# Tuning a minibinder against a Rhizobium Lrp/AsnC regulator

The target, an Lrp/AsnC family transcriptional regulator from Rhizobium: MLDERDRKLLDILQGDAGISVTALADAVALSVSACSRRIQRLEDSGHIARRIVVLDRRKMGVPTTVYALIKTAHHADEWIERFKRAITDIPEIVEAHRLTGNHDYILKIVLPSVEHYDVIYKTIVRRVELFDVAASISMEELKSGMAIPVGYAV

The starting minibinder, 65 residues long: SKKEEENKKYTEQVIIIAKLLKNQYEELGFEVIVKTEDTGGNSFSVSVSPDYEKKIATIVIRIPL

In silico complex, binder last:
Amino acid sequence: MLDERDRKLLDILQGDAGISVTALADAVALSVSACSRRIQRLEDSGHIARRIVVLDRRKMGVPTTVYALIKTAHHADEWIERFKRAITDIPEIVEAHRLTGNHDYILKIVLPSVEHYDVIYKTIVRRVELFDVAASISMEELKSGMAIPVGYAV
Amino acid sequence: SKKEEENKKYTEQVIIIAKLLKNQYEELGFEVIVKTEDTGGNSFSVSVSPDYEKKIATIVIRIPL
């Protein structure tokens, strides 16, 4: 069961995982030892799932983002397994979801330029048949980040 | 203007994607049909719909006209 200090601690950590335990303890009004114990408990419980480094994609040479929306006539488990394998090995695909609604899948693809979309498309279709694929270029990032709201946790 | 430059940029980018997809399906022996549709505004996309039985691929370019 989380208290308000656990929620504040998590919110600070997900925004700056490199913060010192001393600075974090100060921010949540705990001793260093109490703060460390809470962090360990939150890791053990799985509220802290993993620690990652977020890179600047423009500095990494992949400034273009394309969203691919896929419609398929194939709903068999075999096709889904092949599709999952095909996209798992493509590092340019940074996010993939199966959807309800008019499209069956969405892929988020980061690229050096739109010309490279062709390479990603070829790689996928070598392994699976795609039926309807619509590509939309991200024109503007209106909101980004991986922060999860902490206020619903109990 | 800034709007005209953005429209030109993204129109060119979706056309680039369409040309590359067209070449890809032509190399596979498909007949490729290219259509252009008006979005009526600030929307840009390209889709491809291959029919493997007929060996026809339809590419739709959606841009403001």
């Amino acid at each position: 069961m989380l208290d308000e200090r656990d929620r504040k601690l998590l919110d600070i950590l997900q925004g700056d995982a490199g913060i010192s335990v001393t600075a974090l303890a100060d921010a949540v009004a705990l001793s260093v030892s109490a703060c460390s114990r809470r962090i360990q408990r939150l890791e053990d419980s799985g509220h802290i799932a993993r620690r990652i480094v977020v890179l600047d994609r423009r500095k990494m040479g992949v400034p273009t983002t394309v969203y691919a929306l896929i419609k398929t006539a194939h709903h068999a488990d075999e096709w889904i397994e092949r599709f999952k394998r095909a996209i798992t090995d493509i590092p340019e695909i940074v996010e993939a979801h199966r959807l309800t609604g008019n499209h069956d899948y969405i892929l988020k693809i980061v690229l050096p330029s739109v010309e490279h979309y062709d390479v990603i498309y070829k790689t996928i279709v070598r392994r699976v048949e795609l039926f309807d694929v619509a590509a939309s270029i991200s024109m503007e990032e209106l909101k980004s980040g991986m922060a999860i709201p902490v206020g619903y946790a109990v | 203007s800034k709007k005209e430059e953005e429209n030109k940029k993204y129109t060119e980018q979706v056309i680039i994607i369409a040309k590359l997809l067209k070449n890809q399906y032509e190399e596979l022996g498909f007949e490729v049909i290219v259509k252009t549709e008006d979005t009526g505004g600030n929307s840009f996309s390209v889709s491809v719909s291959p029919d493997y039985e007929k060996k026809i691929a339809t590419i739709v370019i959606r841009i403001p006209l």

The site has two parts. The binder's first helix lies against a target helix bearing V114, Y117 and Y121, and also reaches target I137 and M139. The binder's second strand pairs with a target strand through backbone hydrogen bonds to V133 and A135.

All structures and outcomes here are computed, not measured. Each design mutates the template, meaning the best design so far.

## 1. Y10L+I17M+S47H+P50A

Problem: If we swap in Y10L+I17M+S47H+P50A, does the binder hold on any differently?

Solution: Not really; predicted binding is about the same. Binder L10 keeps the tyrosine's partners, M17 additionally reaches target V66, and H47 and A50 add hydrogen bonds to target D132 and F131. Packing lost elsewhere on target V114 and Y121 may offset these gains. The template stays.

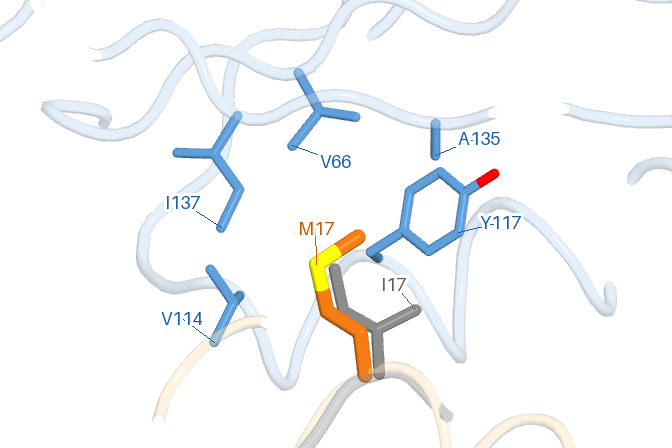
I17M, with the old side chain gray, the new one orange, and target V66, V114, Y117, A135 and I137 blue. The close-ups each come from a single predicted structure, whose polar contacts are dashed; some don't hold up in repeat predictions, and the text doesn't count them.

## 2. P50S+Y52L

Problem: If you tried P50S+Y52L, what would you anticipate?

Solution: A predicted decline. Binder S50 gains a hydrogen bond to target D132, but neighbouring S49 loses its own, and L52 gives up the tyrosine's contact with target E129. Either mutation could be responsible.

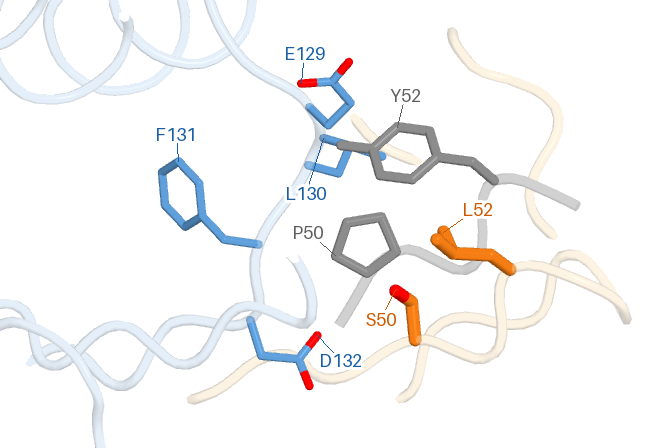
P50S+Y52L beside target E129, L130, F131 and D132.

## 3. L21Q

Problem: Is binding preserved, improved or reduced following L21Q?

Solution: Preserved, in the prediction. Leucine rests against target Y121, while polar glutamine only grazes it, so that hydrophobic contact seems dispensable. The template is unchanged.

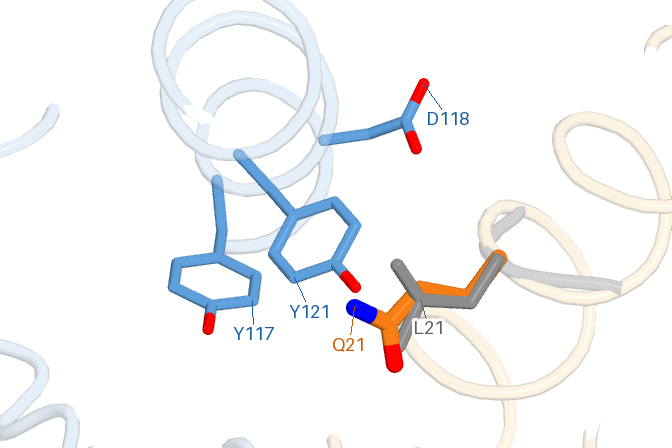
L21Q near target Y117, D118 and Y121.

## 4. I16L+I17L+Q24F+V60I

Problem: Is I16L+I17L+Q24F+V60I an improvement over the template?

Solution: No, it is predicted to be on par, and is set aside. Binder F24 adds contact with target V125, while L16 loses target V114 and L17 loses target I137. Binder position 60 stays off the interface. Gains and losses may cancel.

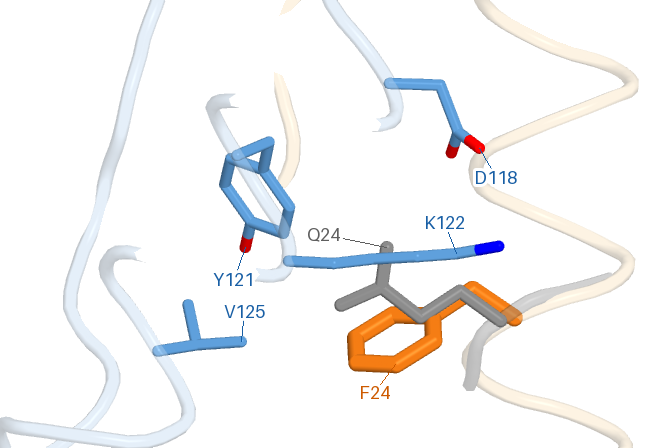
Q24F with target D118, Y121, K122 and V125.

## 5. Y10W+L21K

Problem: How does Y10W+L21K compare with the template?

Solution: It is predicted to underperform badly, with no reliable bound arrangement. Tryptophan may crowd target I137 and M139, where the tyrosine sits, or lysine's charge may be unwelcome beside target Y121.

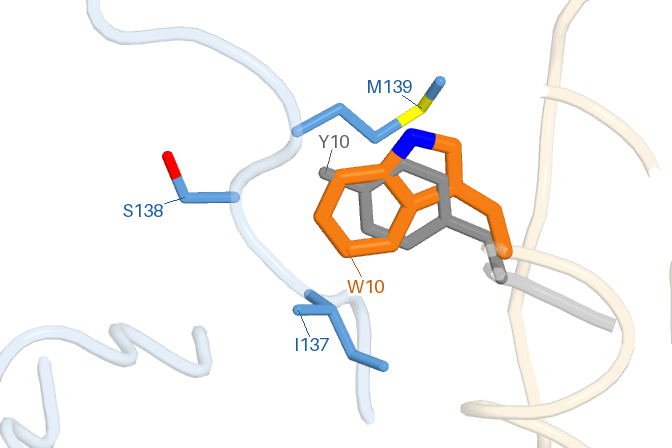
Y10W with target I137, S138 and M139.

## 6. K9I+Y10F+Q13L+S49E

Problem: Does swapping in K9I+Y10F+Q13L+S49E change the binder's hold?

Solution: Yes, its predicted hold is far worse, and its placement is uncertain. Binder S49 hydrogen-bonds to target D132 in the template, so glutamate there could set two negative charges against each other. The other mutations may contribute too.

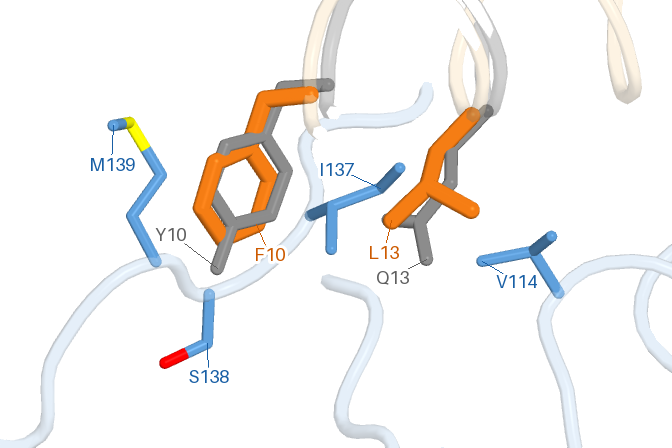
Y10F+Q13L beside target V114, I137, S138 and M139.

## 7. I17L

Problem: What would you expect from I17L alone?

Solution: A decline in predicted binding. Leucine still meets target V114, Y117 and I137, but binder I16 slips off target V114. Both side chains are hydrophobic and equal in size, so isoleucine's branching probably fits this surface better.

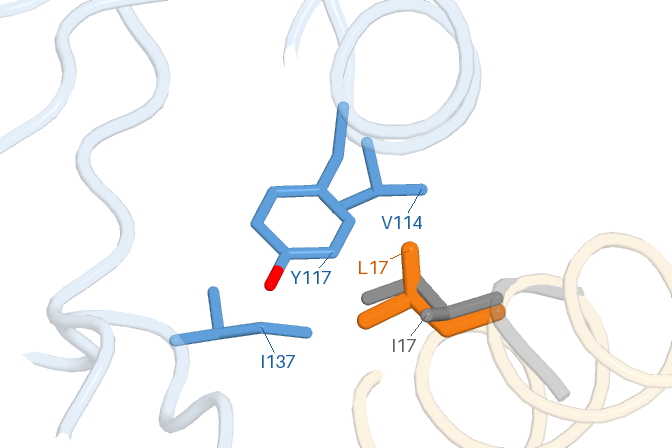
I17L among target V114, Y117 and I137.

## 8. Y10W+I16A+Y25F+S47A

Problem: Does Y10W+I16A+Y25F+S47A preserve, improve or reduce binding?

Solution: Predicted binding is sharply reduced, leaving no trustworthy complex to inspect. Y25F removes the hydroxyl available to bond with target Y121, and I16A shrinks a side chain covering target V114 and E115. Both designs containing Y10W fare badly, though neither isolates it.

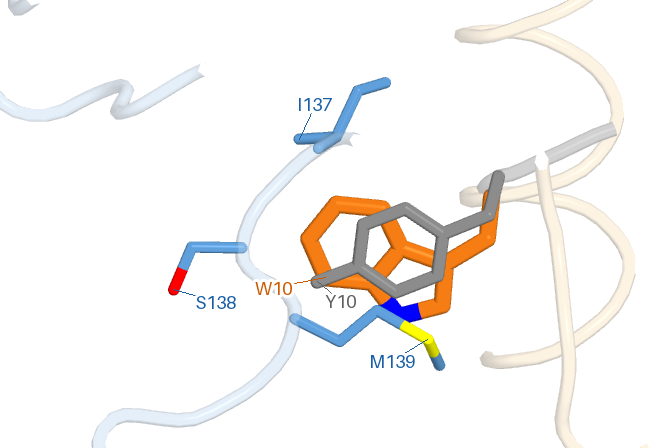
Y10W alongside target I137, S138 and M139.

## 9. V14A+I16Y+I17L+Y25R

Problem: Does V14A+I16Y+I17L+Y25R improve on the template?

Solution: No, it is a large predicted step backward, without a dependable binding geometry. I17L is already unfavorable alone. Adding bulk beside target V114 and replacing the ring against target Y121 with charged arginine may compound the damage.

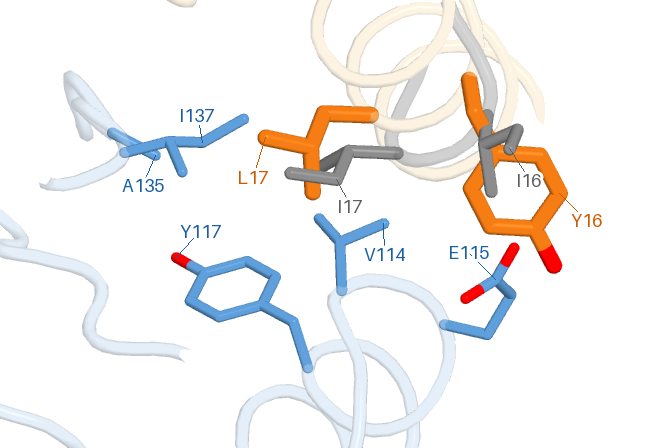
I16Y+I17L with target V114, E115, Y117, A135 and I137.

## 10. Q13L+Q24F

Problem: How does Q13L+Q24F measure up against the template?

Solution: It is predicted to outperform it, and becomes the new template. Binder L13 keeps the glutamine's partners, target V114 and I137. Binder F24 retains target Y121 and K122 and adds V125, suggesting that an aromatic ring covers this largely nonpolar patch better than glutamine.

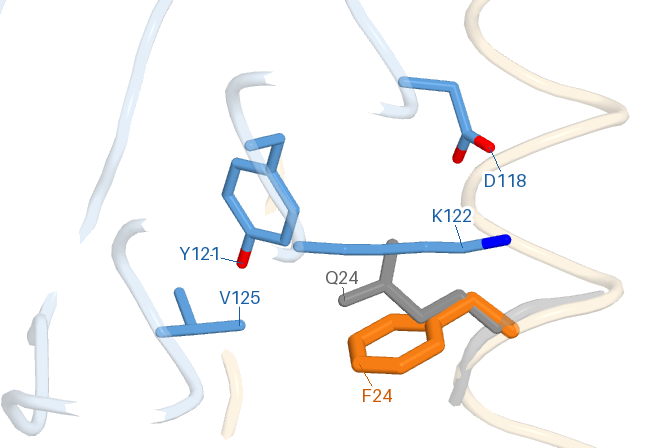
Q24F beside target D118, Y121, K122 and V125.

## 11. L21F+Y25A+S47R+Y52A

Problem: With L21F+Y25A+S47R+Y52A swapped in, does the binder hold on differently?

Solution: Yes, its predicted hold weakens. Binder F21 and R47 touch more of the target strand, but A25 abandons the hydrogen bond and packing with target Y121, and A52 leaves target E129. The new contacts apparently cannot repay the losses.

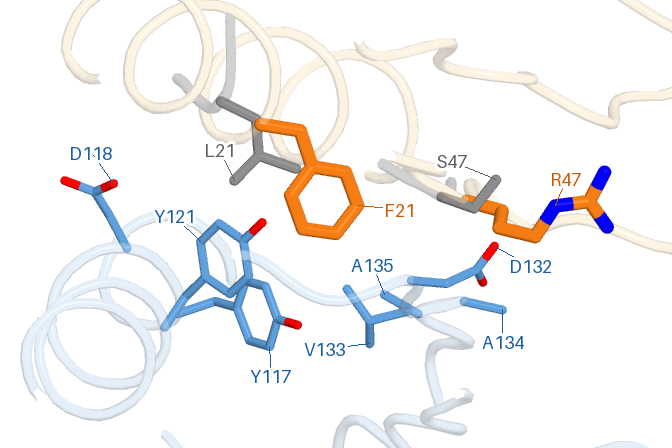
L21F+S47R with target Y117, Y121, D132, V133, A134 and A135.

## 12. L13Q

Problem: What would you anticipate from the reversion L13Q?

Solution: Essentially no predicted change, so the template keeps L13. Either residue lies against target V114 and I137. This points to Q24F as the useful mutation in design 10, a benefit that I17L may mask in design 4.

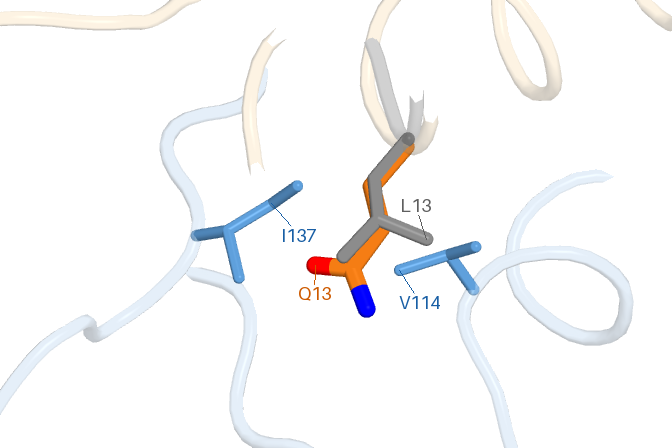
L13Q against target V114 and I137.

## 13. K3E+L13Q+L21Q+S49L

Problem: Is binding preserved, improved or reduced after K3E+L13Q+L21Q+S49L?

Solution: Improved, by prediction, and all four mutations enter the template. Binder L49 trades a hydrogen bond with target D132 for packing, binder Y52 gains target L130, and binder E6 loses target M139. L13Q and L21Q are each neutral in earlier designs, which hints at S49L, at K3E despite its lack of steady target contact, or at a combined effect.

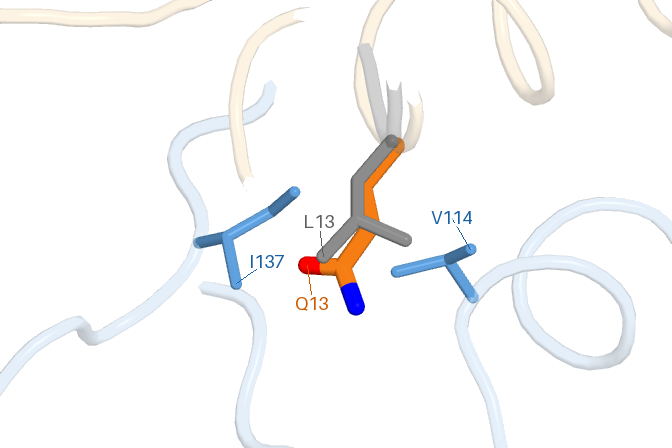
L13Q with target V114 and I137.

## 14. Y52K

Problem: Is Y52K an improvement over the template?

Solution: Yes, a predicted improvement, and it is carried forward. Lysine only brushes target L130, where tyrosine packs, while binder Y25, F30 and P50 now close around that leucine. Removing the ring may make room for this hydrophobic cluster, outweighing the contact binder V48 loses with target Y121.

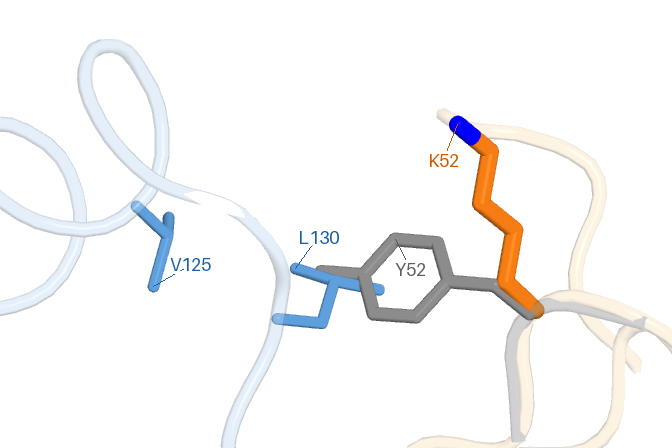
Y52K near target V125 and L130.

## 15. F30Q

Problem: How does F30Q fare against the template?

Solution: It is predicted to underperform by a wide margin, and cannot be docked with confidence. Binder F30 lies against target L130, and polar glutamine is probably a poor substitute in that cluster. The ring may also support the binder's own fold.

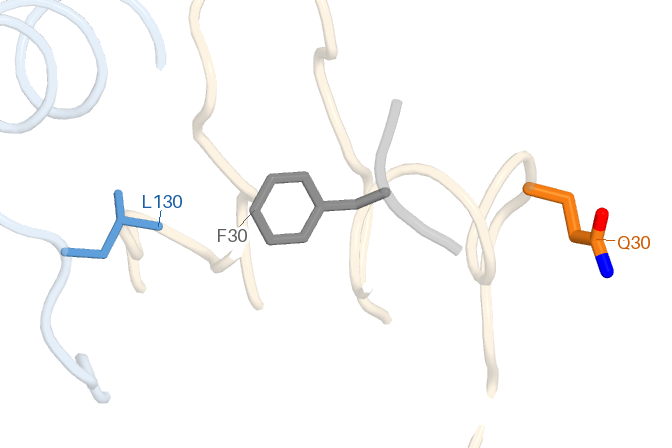
F30Q laid onto the template's pose, beside target L130.

## 16. F24K+P50Y

Problem: If we swap in F24K+P50Y, does the hold change?

Solution: Yes, the predicted hold is much weaker. Binder K24 no longer reaches target V125. Binder Y50 hydrogen-bonds to the backbone of target L130, but binder Y25 and F30 lose that leucine. Disturbing both hydrophobic patches plausibly costs more than the bond returns.

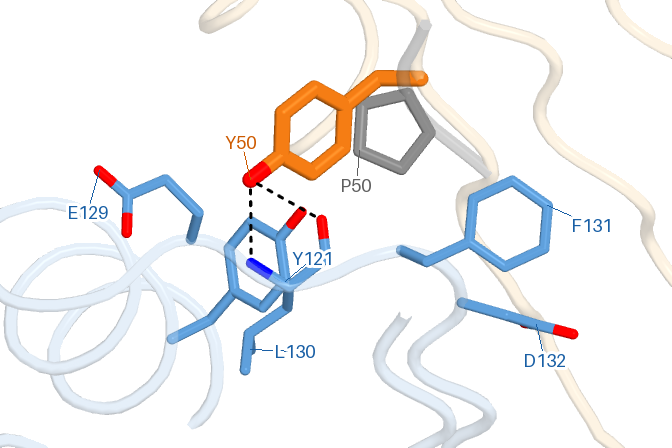
P50Y with target Y121, E129, L130, F131 and D132.

## 17. I16A+L20R+Q21R+V48S

Problem: If you tried I16A+L20R+Q21R+V48S, what would you expect?

Solution: A steep predicted decline. Binder R21 forms a salt bridge with target D118, and R20 and S48 keep their predecessors' partners. However, binder A16 loses target V114 and E115, and P50 loses target L130. Charge pairing seems unable to replace the nonpolar surface removed.

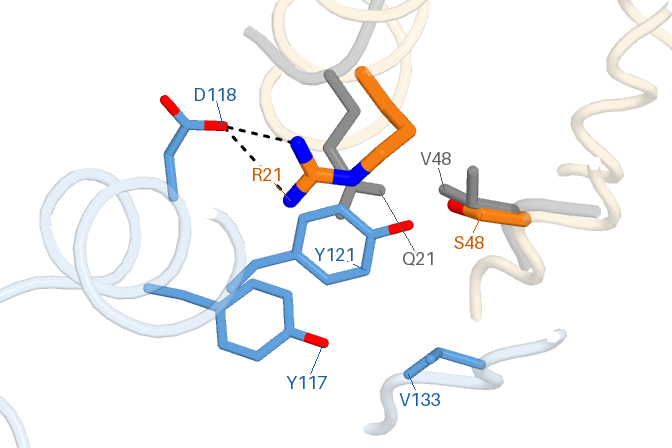
Q21R+V48S near target Y117, D118, Y121 and V133.

## 18. K52H

Problem: Does K52H preserve, improve or reduce binding?

Solution: Predicted binding is preserved, and the template keeps K52. Histidine, like lysine, only skims target L130, and binder V48 regains target Y121 without clear benefit. Lysine itself therefore seems unnecessary.

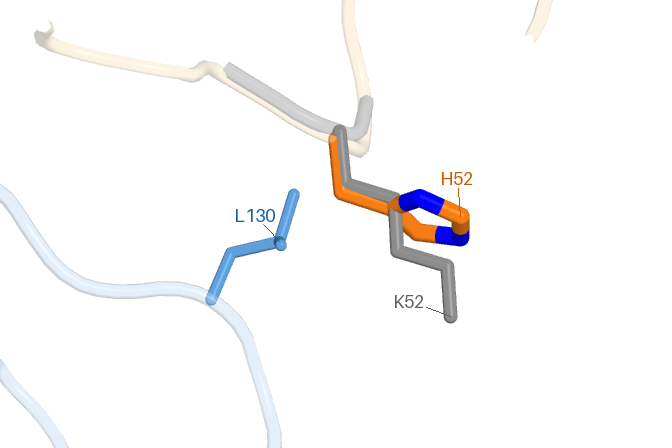
K52H beside target L130.

## 19. L20G+Y25D+F44Y+P50F

Problem: Is L20G+Y25D+F44Y+P50F better than the template?

Solution: No, it is a major predicted step backward, with no credible bound structure. Glycine may destabilize the binder's helix, aspartate removes the ring against target Y121 and L130, and phenylalanine may crowd target L130. The effect of F44Y, beside target M139, cannot be separated from these.

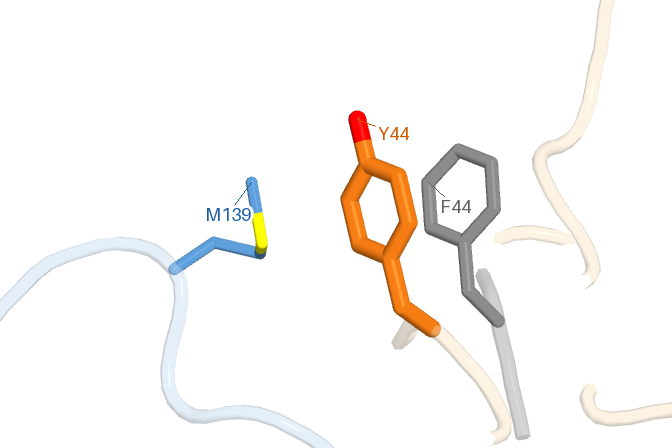
F44Y next to target M139.

## What this target wants

The best overall is design 14, which differs from the start by K3E+L21Q+Q24F+S49L+Y52K. It is predicted to bind far better, with a confidently modelled interface.

Its sequence: SKEEEENKKYTEQVIIIAKLQKNFYEELGFEVIVKTEDTGGNSFSVSVLPDKEKKIATIVIRIPL

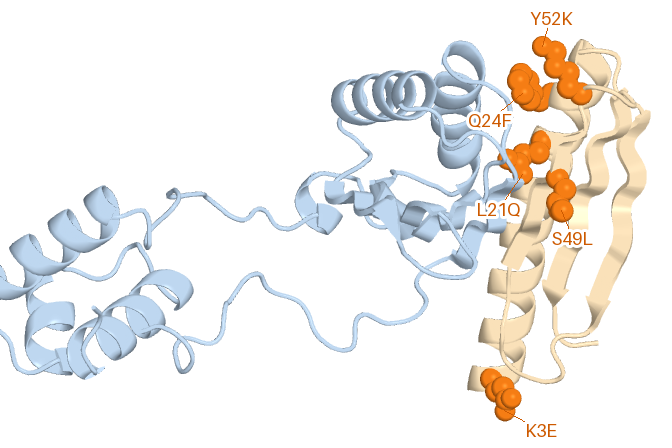
The final complex, with the target pale blue, the binder pale orange and side chains that differ from the start as orange spheres.

The predictions favor a mostly hydrophobic helix face beside a paired strand. Binder Y10 and F44 cover target M139, I16 and I17 meet target V114, and L20 lies along target E115 and D118. Isoleucine is preferred to leucine at binder position 17, while positions 13 and 21 accept leucine or glutamine. On the strand, binder V46 and V48 make backbone hydrogen bonds to target A135 and V133.

They also favor an aromatic ring at binder position 24, spanning target Y121 and V125, and a cluster of binder Y25, F30 and P50 around target L130, with Y25 also hydrogen-bonding to target Y121. Lysine or histidine at binder position 52 appears to leave room for that cluster.

The clearest things to avoid are F30Q and I17L, each unfavorable alone. Combined mutations suggest caution with tryptophan at binder position 10, alanine at 16, replacing Y25, an acid at 49 and large rings at 50. In these predictions, a new hydrogen bond or salt bridge does not rescue a design that gives up its key hydrophobic packing.